# Antibody replacements against the PpiC domain of a Rickettsia felis parvulin-like PPIase

Target: KEQIKVAHILVKSQKEANNIKTKLSKGGNFTKLAEESSLDKASASNGGVIGYILLNQPGQLVPEFEKKAFALKVNEVSTPVKTDFGWHIIKVLE

Starting antibody Fv, numbered sequentially along each chain: VH: EVQLVQSGAEVKKPGESLKISCKGSGYNLADSHIGWVRQMPGKGLEWMGIIDVHNNDTRYSPSFQGQVTISADKSISTAYLQWSSLKASDTAMYYCARVQHIIEAFAFWGQGTLVTVSS VL: DIVMTQSPDSLAVSLGERATINCKSSQSLYDSKLDENLLAWYQQKPGQPPKLLIYWASKRFSGVPDRFSGSGSGTDFTLTISSLQAEDVAVYYCQQTYSYPRTFGQGTKVEIK

The predicted pose of the binder on its target:
Amino acid sequence: KEQIKVAHILVKSQKEANNIKTKLSKGGNFTKLAEESSLDKASASNGGVIGYILLNQPGQLVPEFEKKAFALKVNEVSTPVKTDFGWHIIKVLE
Amino acid sequence: EVQLVQSGAEVKKPGESLKISCKGSGYNLADSHIGWVRQMPGKGLEWMGIIDVHNNDTRYSPSFQGQVTISADKSISTAYLQWSSLKASDTAMYYCARVQHIIEAFAFWGQGTLVTVSS
Amino acid sequence: DIVMTQSPDSLAVSLGERATINCKSSQSLYDSKLDENLLAWYQQKPGQPPKLLIYWASKRFSGVPDRFSGSGSGTDFTLTISSLQAEDVAVYYCQQTYSYPRTFGQGTKVEIK
Repeated sequence: KEQIKVAHILVKSQKEANNIKTKLSKGGNFTKLAEESSLDKASASNGGVIGYILLNQPGQLVPEFEKKAFALKVNEVSTPVKTDFGWHIIKVLE
Repeated sequence: EVQLVQSGAEVKKPGESLKISCKGSGYNLADSHIGWVRQMPGKGLEWMGIIDVHNNDTRYSPSFQGQVTISADKSISTAYLQWSSLKASDTAMYYCARVQHIIEAFAFWGQGTLVTVSS
Repeated sequence: DIVMTQSPDSLAVSLGERATINCKSSQSLYDSKLDENLLAWYQQKPGQPPKLLIYWASKRFSGVPDRFSGSGSGTDFTLTISSLQAEDVAVYYCQQTYSYPRTFGQGTKVEIK
């Protein structure tokens, strides 16, 4: 796959990321949780959607995020991912 | 490699309309935020506005509100900047740029479209 | 609107020497939820589109040489080029990414002395 469409929820702490993952495990709505909780303002207003990212294109996002995102299956939600921005819960949409 | 490819240079007369484009090359703009930046000859960068291609929500700098229209057609991965009636003072280089979500800065830029408006 | 003011307007620096560019905002750019200052720096070489150098006041964008660094907080920010190279001849712009409309500084031209 040369491109995937991704969404995420960015929070400042691991505790908050774990809380988000727990809510998702109990049937929580990813889109609504992103709108309510994500620190990434641009994607938060759009249900956490970042858009498309390209395989092997440097500089799109940070390496830790990209590596995790490309390992996910469509509709899979990641375990919390630490980056210099904070903690991410990632979902592949396409 | 992510590229924003802009339409070619334009030479126009005052009063004419114009629509210039910005297309994602090998990249789908459908969920991107695309901004437009004006640079008048020998001058600095001016933020004109931004469009959320997902829902067509637009925001304009007060200086450009009512002066231009920013739009997008996500089916062909293209954003547009449009004038209904050009003025000589619209002579400038116009850039489109894609916002990097987490960063919220313009990480990727088109090559620019030079618009010359003269009598 | 947040007004961004750069100083100096132009700067001549010898190869290998330090270049320092200042940017001041009319209000604070600090975001308490992110614990970051929402300021970006761009480089525009002659005849080219701008390129992103620094985001969040101090974070270097991918592929940017480590001689470029950003610092500052609140309303006062600095871009430093620790050892000027010939290819660094450009105009440098700060931009606040704190609120809409986004606004740029007027630019600082860096030349070799």

All structures and outcomes here come from computation, not measurement.

## Heavy Q100N

What does shortening this CDR-H3 side chain do?

Result: The mutant scores far below the starting design. Heavy Gln100 packs against target Gln60 and hydrogen-bonds to its backbone, but with asparagine no reliable binding mode emerges. The shorter amide probably cannot reach.

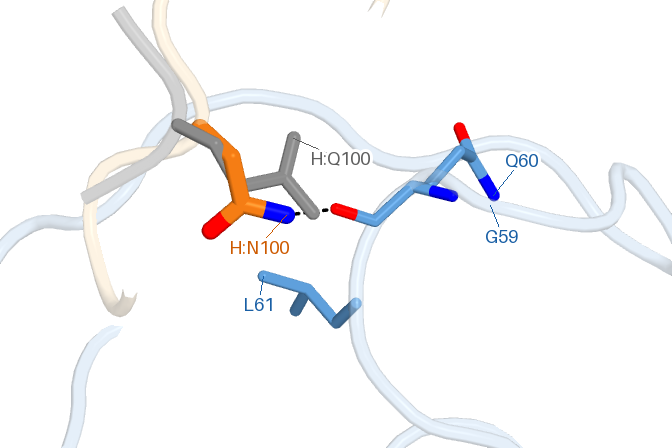
Heavy Q100N near target Gly59, Gln60 and Leu61, with old side chains gray, new ones orange and target residues blue. The close-ups each come from a single predicted structure, whose polar contacts are dashed; the discussion ignores those that don't recur across predictions.

## Heavy H101N and light K33R/D35E

How do these CDR-H3 and CDR-L1 replacements fare together?

Result: They are computed to be favorable, and the mutant becomes the working design. Heavy His101 touched target Ala42, Ser43 and Ile50, bonding to the Ile50 backbone. Asn101 still touches Ile50 but hydrogen-bonds to target Asp40. Light Arg33 keeps lysine's contact with target Leu39 and adds a bond to the Ser37 backbone, while light Glu35 makes no lasting contact. Either new bond could contribute.

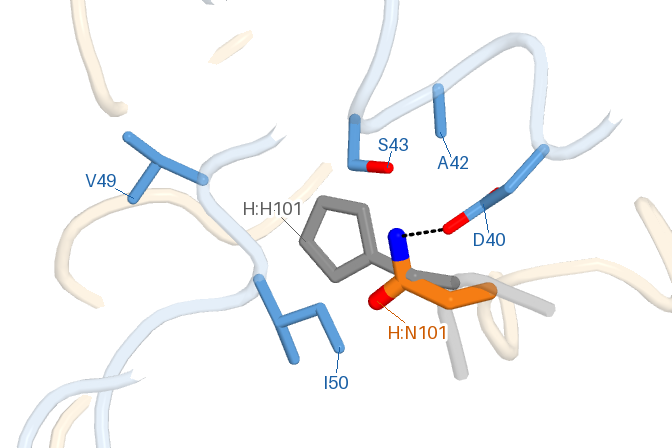
Heavy H101N near target Asp40, Ala42 and Ile50.

## Heavy N101H and light L34F

What if histidine returns alongside an aromatic CDR-L1 residue?

Result: The pair is expected to hurt. Heavy His101 trades the target Asp40 bond for one to the Ile50 backbone. Light Phe34 adds target Leu10 to the Leu39 contact but loses Leu34's backbone bond to target Lys12. The added packing apparently cannot offset these losses.

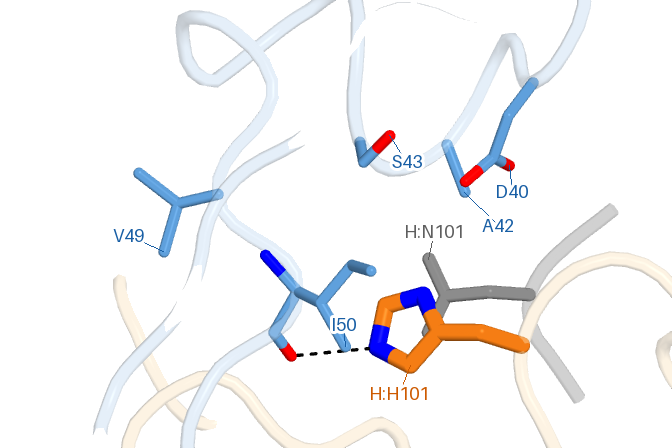
Heavy N101H near target Asp40 and Ile50.

## Heavy N101L

Can a hydrophobic side chain serve here?

Result: Leucine is predicted to be very harmful. It packs against target Ile50 and Leu61 but cannot hydrogen-bond to Asp40, suggesting that this carboxylate needs a polar partner.

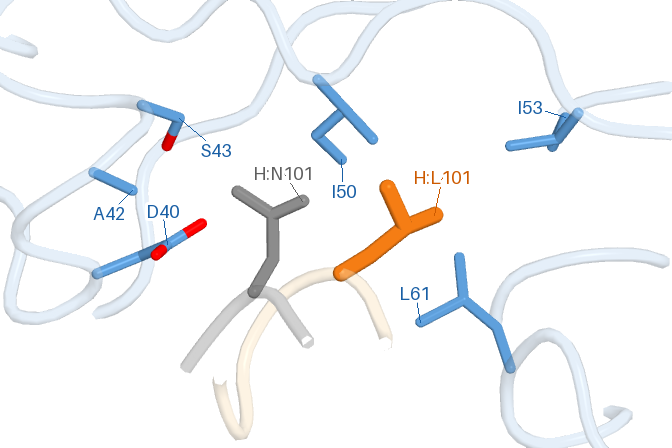
Heavy N101L near target Asp40, Ile50 and Leu61.

## Light Y55T

Does the size of this framework residue matter?

Result: The mutant scores below the working design. Light Tyr55 rests against target Phe85, which threonine does not steadily reach. Light Lys59 now touches Phe85 but seems a poor substitute for a ring, and heavy Asn101 loses its target Asp40 bond.

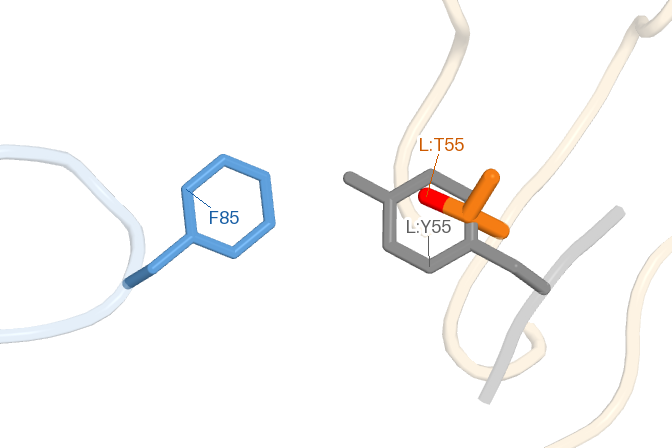
Light Y55T near target Phe85.

## Heavy D31N/D52Y and light L34R

What follows from removing two acids and adding an arginine?

Result: The combination is computed to be strongly unfavorable, and its placement on the target is uncertain. Previously, heavy Asp31 formed a salt bridge with target Lys5, heavy Asp52 bonded to target Asn46, and light Leu34 packed against target Leu39. Lost charge pairing, added bulk or both could be responsible.

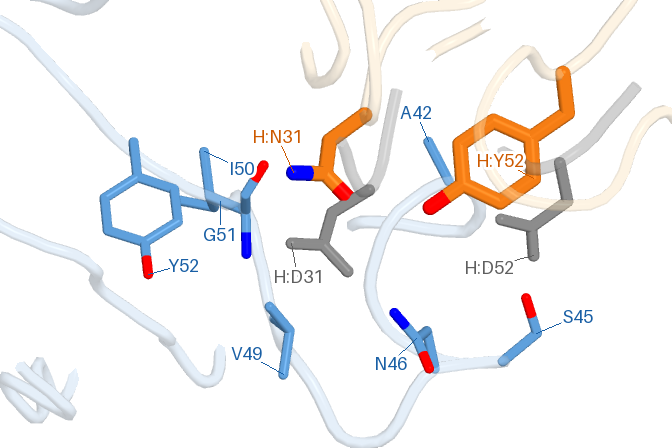
Heavy D31N/D52Y near target Ser45, Asn46 and Val49.

## Heavy R98N/F108L

What happens when both ends of CDR-H3 change?

Result: The pair is predicted to be harmless but no better, and is not kept. Heavy Arg98 had no lasting target contact, heavy Phe108 only grazed target Gly59, and neither replacement engages the target. Heavy Asn101 loses its target Asp40 bond, perhaps offset by heavy Glu104 no longer lying near that like charge.

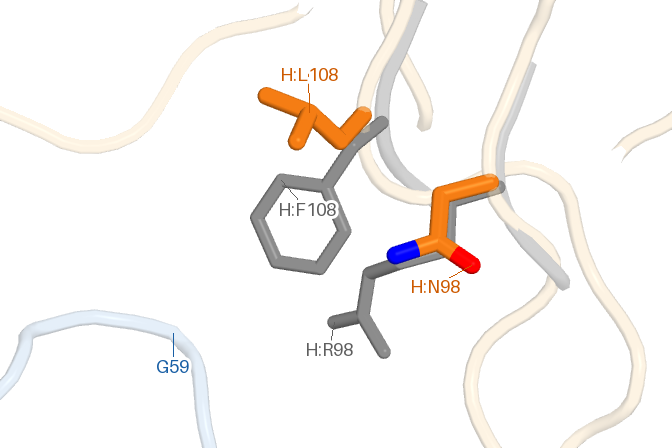
Heavy R98N/F108L near target Gly59.

## Heavy Y27F and light R33W/L34F

How do these aromatic replacements in CDR-H1 and CDR-L1 fare?

Result: They are expected to hurt badly, and no dependable complex is modelled. Heavy Tyr27 only brushed target Tyr52, whereas light Arg33 and Leu34 both packed against target Leu39 and bonded to Ser37 and Lys12, respectively. Two large rings may crowd that patch, though no replacement is isolated.

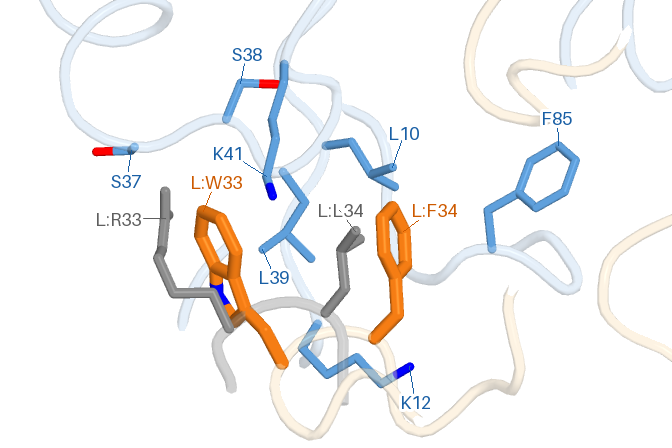
Light R33W/L34F near target Lys12, Ser37 and Leu39.

## Light R33F

What does a single ring at this position do?

Result: It is computed to be unfavorable. Phenylalanine preserves the packing on target Leu39 but cannot donate arginine's hydrogen bond to the Ser37 backbone, which likely explains the decline.

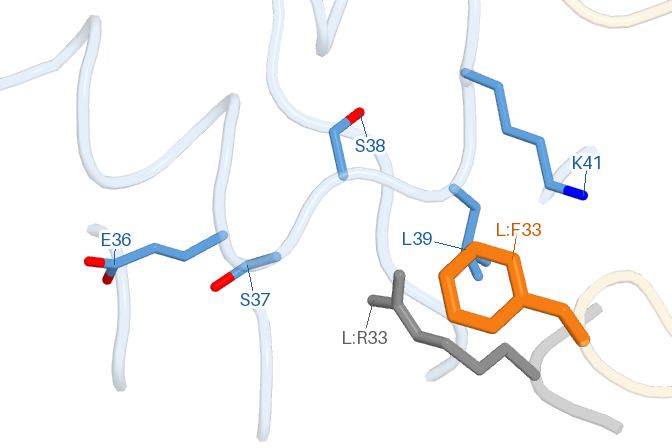
Light R33F near target Ser37 and Leu39.

## Heavy D31E/N101H

How does a longer CDR-H1 acid combine with histidine in CDR-H3?

Result: This mutant scores below the working design. Heavy Glu31 retains the salt bridge to target Lys5 and the packing on Val49 and Gly51. Heavy His101 again bonds to target Ile50 instead of Asp40, and heavy Asp52 loses its target Asn46 bond. Histidine, shared with the N101H/L34F mutant, is the likelier cause.

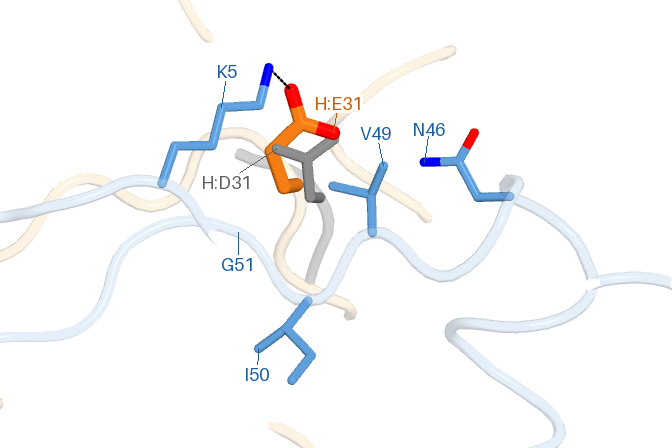
Heavy D31E near target Lys5, Val49 and Gly51.

## Heavy I102R

Can this CDR-H3 position take a positive charge?

Result: Arginine is predicted to be severely harmful, leaving no trustworthy pose. Heavy Ile102 nestles among target His8, Leu10, Asp40 and Phe85, with its backbone bonded to Asp40. Despite that acid, the pocket probably suits a compact hydrophobe better than a long, charged chain.

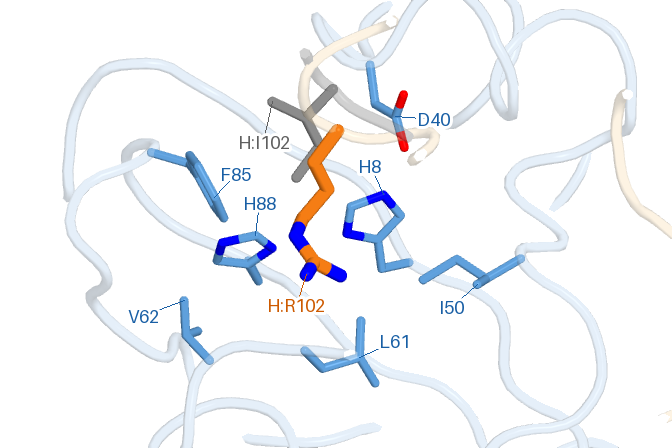
Heavy I102R near target His8, Asp40 and Phe85.

## Heavy D31L/I102N

What if one position turns nonpolar and another polar?

Result: The mutant scores far below the working design and has no convincing placement. Heavy Leu31 cannot form the salt bridge to target Lys5, and heavy Asn102 offers an amide where isoleucine met target Leu10 and Phe85. Either mismatch might suffice.

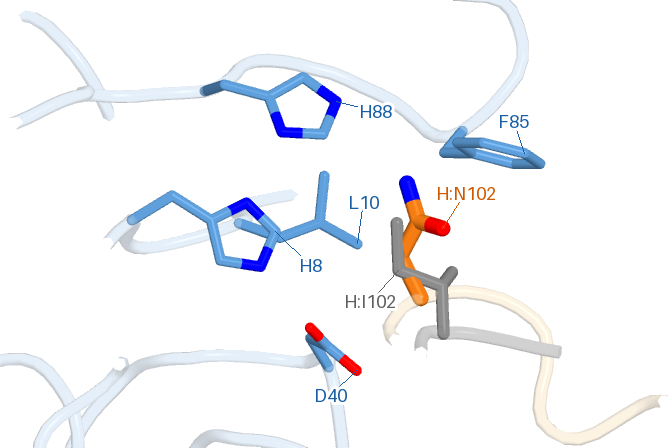
Heavy I102N near target His8, Leu10 and Phe85.

## Heavy D52N

How does an amide compare with an acid in CDR-H2?

Result: The replacement is expected to help and joins the working design. Heavy Asp52 bonded to target Asn46, whereas Asn52 bonds to both Ser45 and Asn46. The heavy Asp31 backbone also gains a bond to Asn46. An amide both donates and accepts hydrogen bonds, which may suit this polar helix.

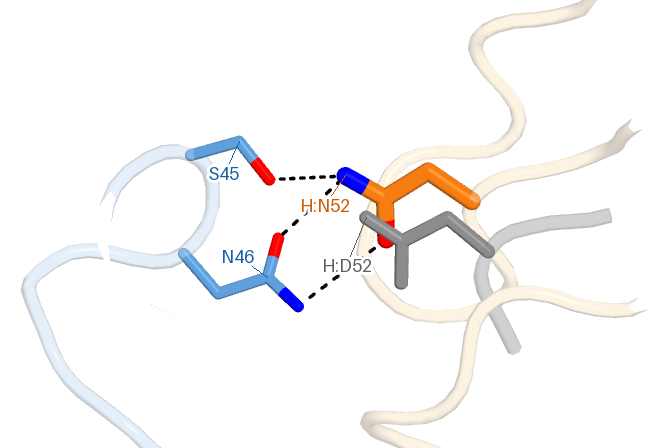
Heavy D52N near target Ser45 and Asn46.

## Heavy D31T and light L34I

What do beta-branched side chains do in CDR-H1 and CDR-L1?

Result: Together they are computed to be highly unfavorable. Heavy Thr31 loses the salt bridge to target Lys5 and only skims Ile50, Gly51 and Tyr52. Light Ile34 keeps the backbone bond to target Lys12 but loses the Leu39 packing. Both losses plausibly matter.

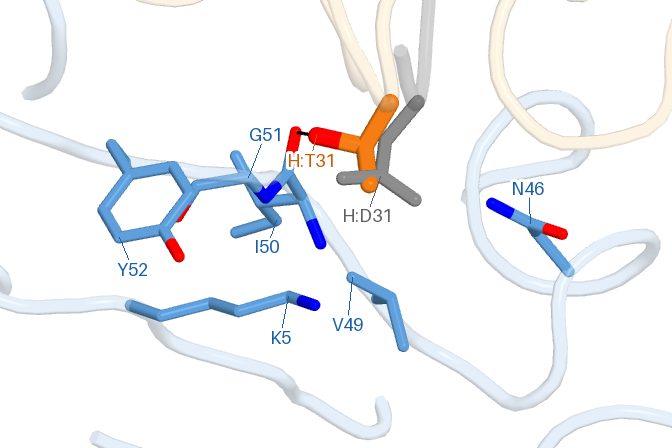
Heavy D31T near target Lys5, Gly51 and Tyr52.

## Heavy V99L and light R102Q

What comes of changing the third CDR of each chain?

Result: The pair is predicted to be helpful and is carried forward. Neither original residue steadily touched the target. Heavy Leu99 now grazes target Ala42, light Gln102 stays out of contact, and heavy Val2 gains packing on target Gln57. These small changes do not clearly explain the gain.

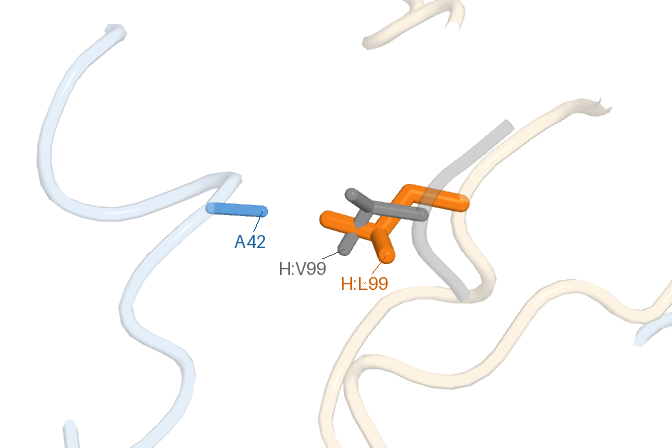
Heavy V99L near target Ala42.

## Heavy N28Y/Q100S

How does enlarging a CDR-H1 residue while shrinking a CDR-H3 residue fare?

Result: It is expected to hurt greatly. Heavy Tyr28 packs on target Tyr52 as asparagine did, but heavy Ser100 loses the bond to the target Gln60 backbone. The antibody shifts, and heavy Asn101 loses target Asp40 and Ile50. Given Q100N, the shortened side chain is the stronger suspect.

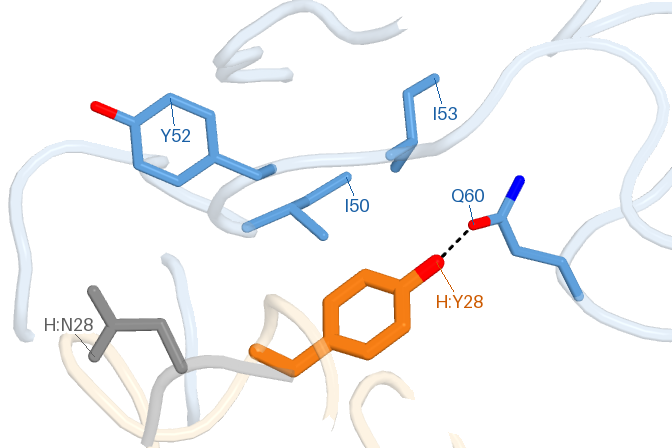
Heavy N28Y near target Tyr52 and Gln60, with the old binder laid onto the new pose.

## Heavy N56S and light K59R

What about conservative replacements in both second CDRs?

Result: The mutant scores about level with the working design and is not kept. Heavy position 56 makes no steady contact either way. Light Arg59 bonds to the target Asp84 backbone, which lysine did not, but an extra bond evidently need not bring a gain.

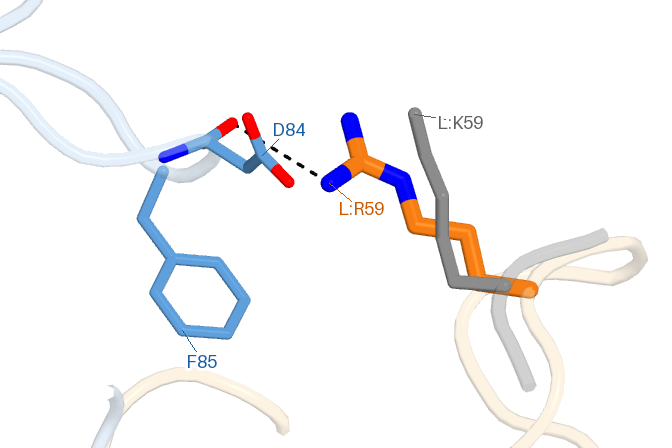
Light K59R near target Asp84 and Phe85.

## What the target wants

The best design carries heavy D52N/V99L/H101N and light K33R/D35E/R102Q. It scores far above the start, with a confidently predicted interface.

Final sequence: VH: EVQLVQSGAEVKKPGESLKISCKGSGYNLADSHIGWVRQMPGKGLEWMGIINVHNNDTRYSPSFQGQVTISADKSISTAYLQWSSLKASDTAMYYCARLQNIIEAFAFWGQGTLVTVSS VL: DIVMTQSPDSLAVSLGERATINCKSSQSLYDSRLEENLLAWYQQKPGQPPKLLIYWASKRFSGVPDRFSGSGSGTDFTLTISSLQAEDVAVYYCQQTYSYPQTFGQGTKVEIK

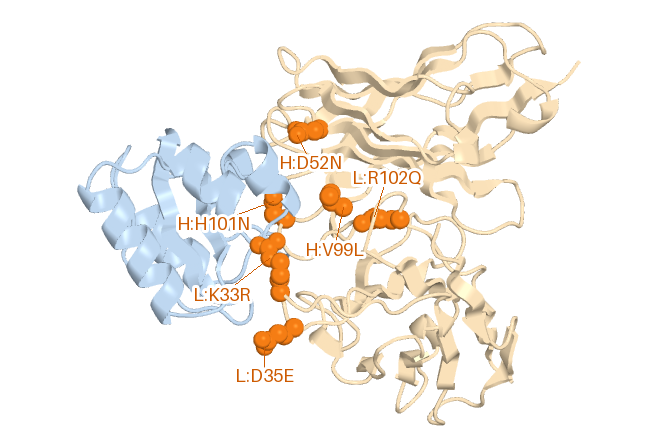
The final complex, with the target pale blue, the binder pale orange and side chains that differ from the start as orange spheres.

In CDR-H3, the predictions favor heavy Gln100 to reach the target Gln60 backbone, a small polar heavy Asn101 beside target Asp40, and a compact hydrophobic heavy Ile102 against target His8, Leu10 and Phe85. They also favor a neutral amide at heavy 52 for target Asn46 and, on evidence from combined replacements only, an acid at heavy 31 for target Lys5.

On the light chain, they favor Tyr55 against target Phe85 and Arg33 bonding to the target Ser37 backbone. Light Leu34, which packs on target Leu39, also looks worth keeping, though it is never changed alone.

The predictions argue against shortening heavy 100, placing leucine at heavy 101, putting a positive charge at heavy 102, shrinking light 55, or trading the hydrogen bond of light 33 for packing alone.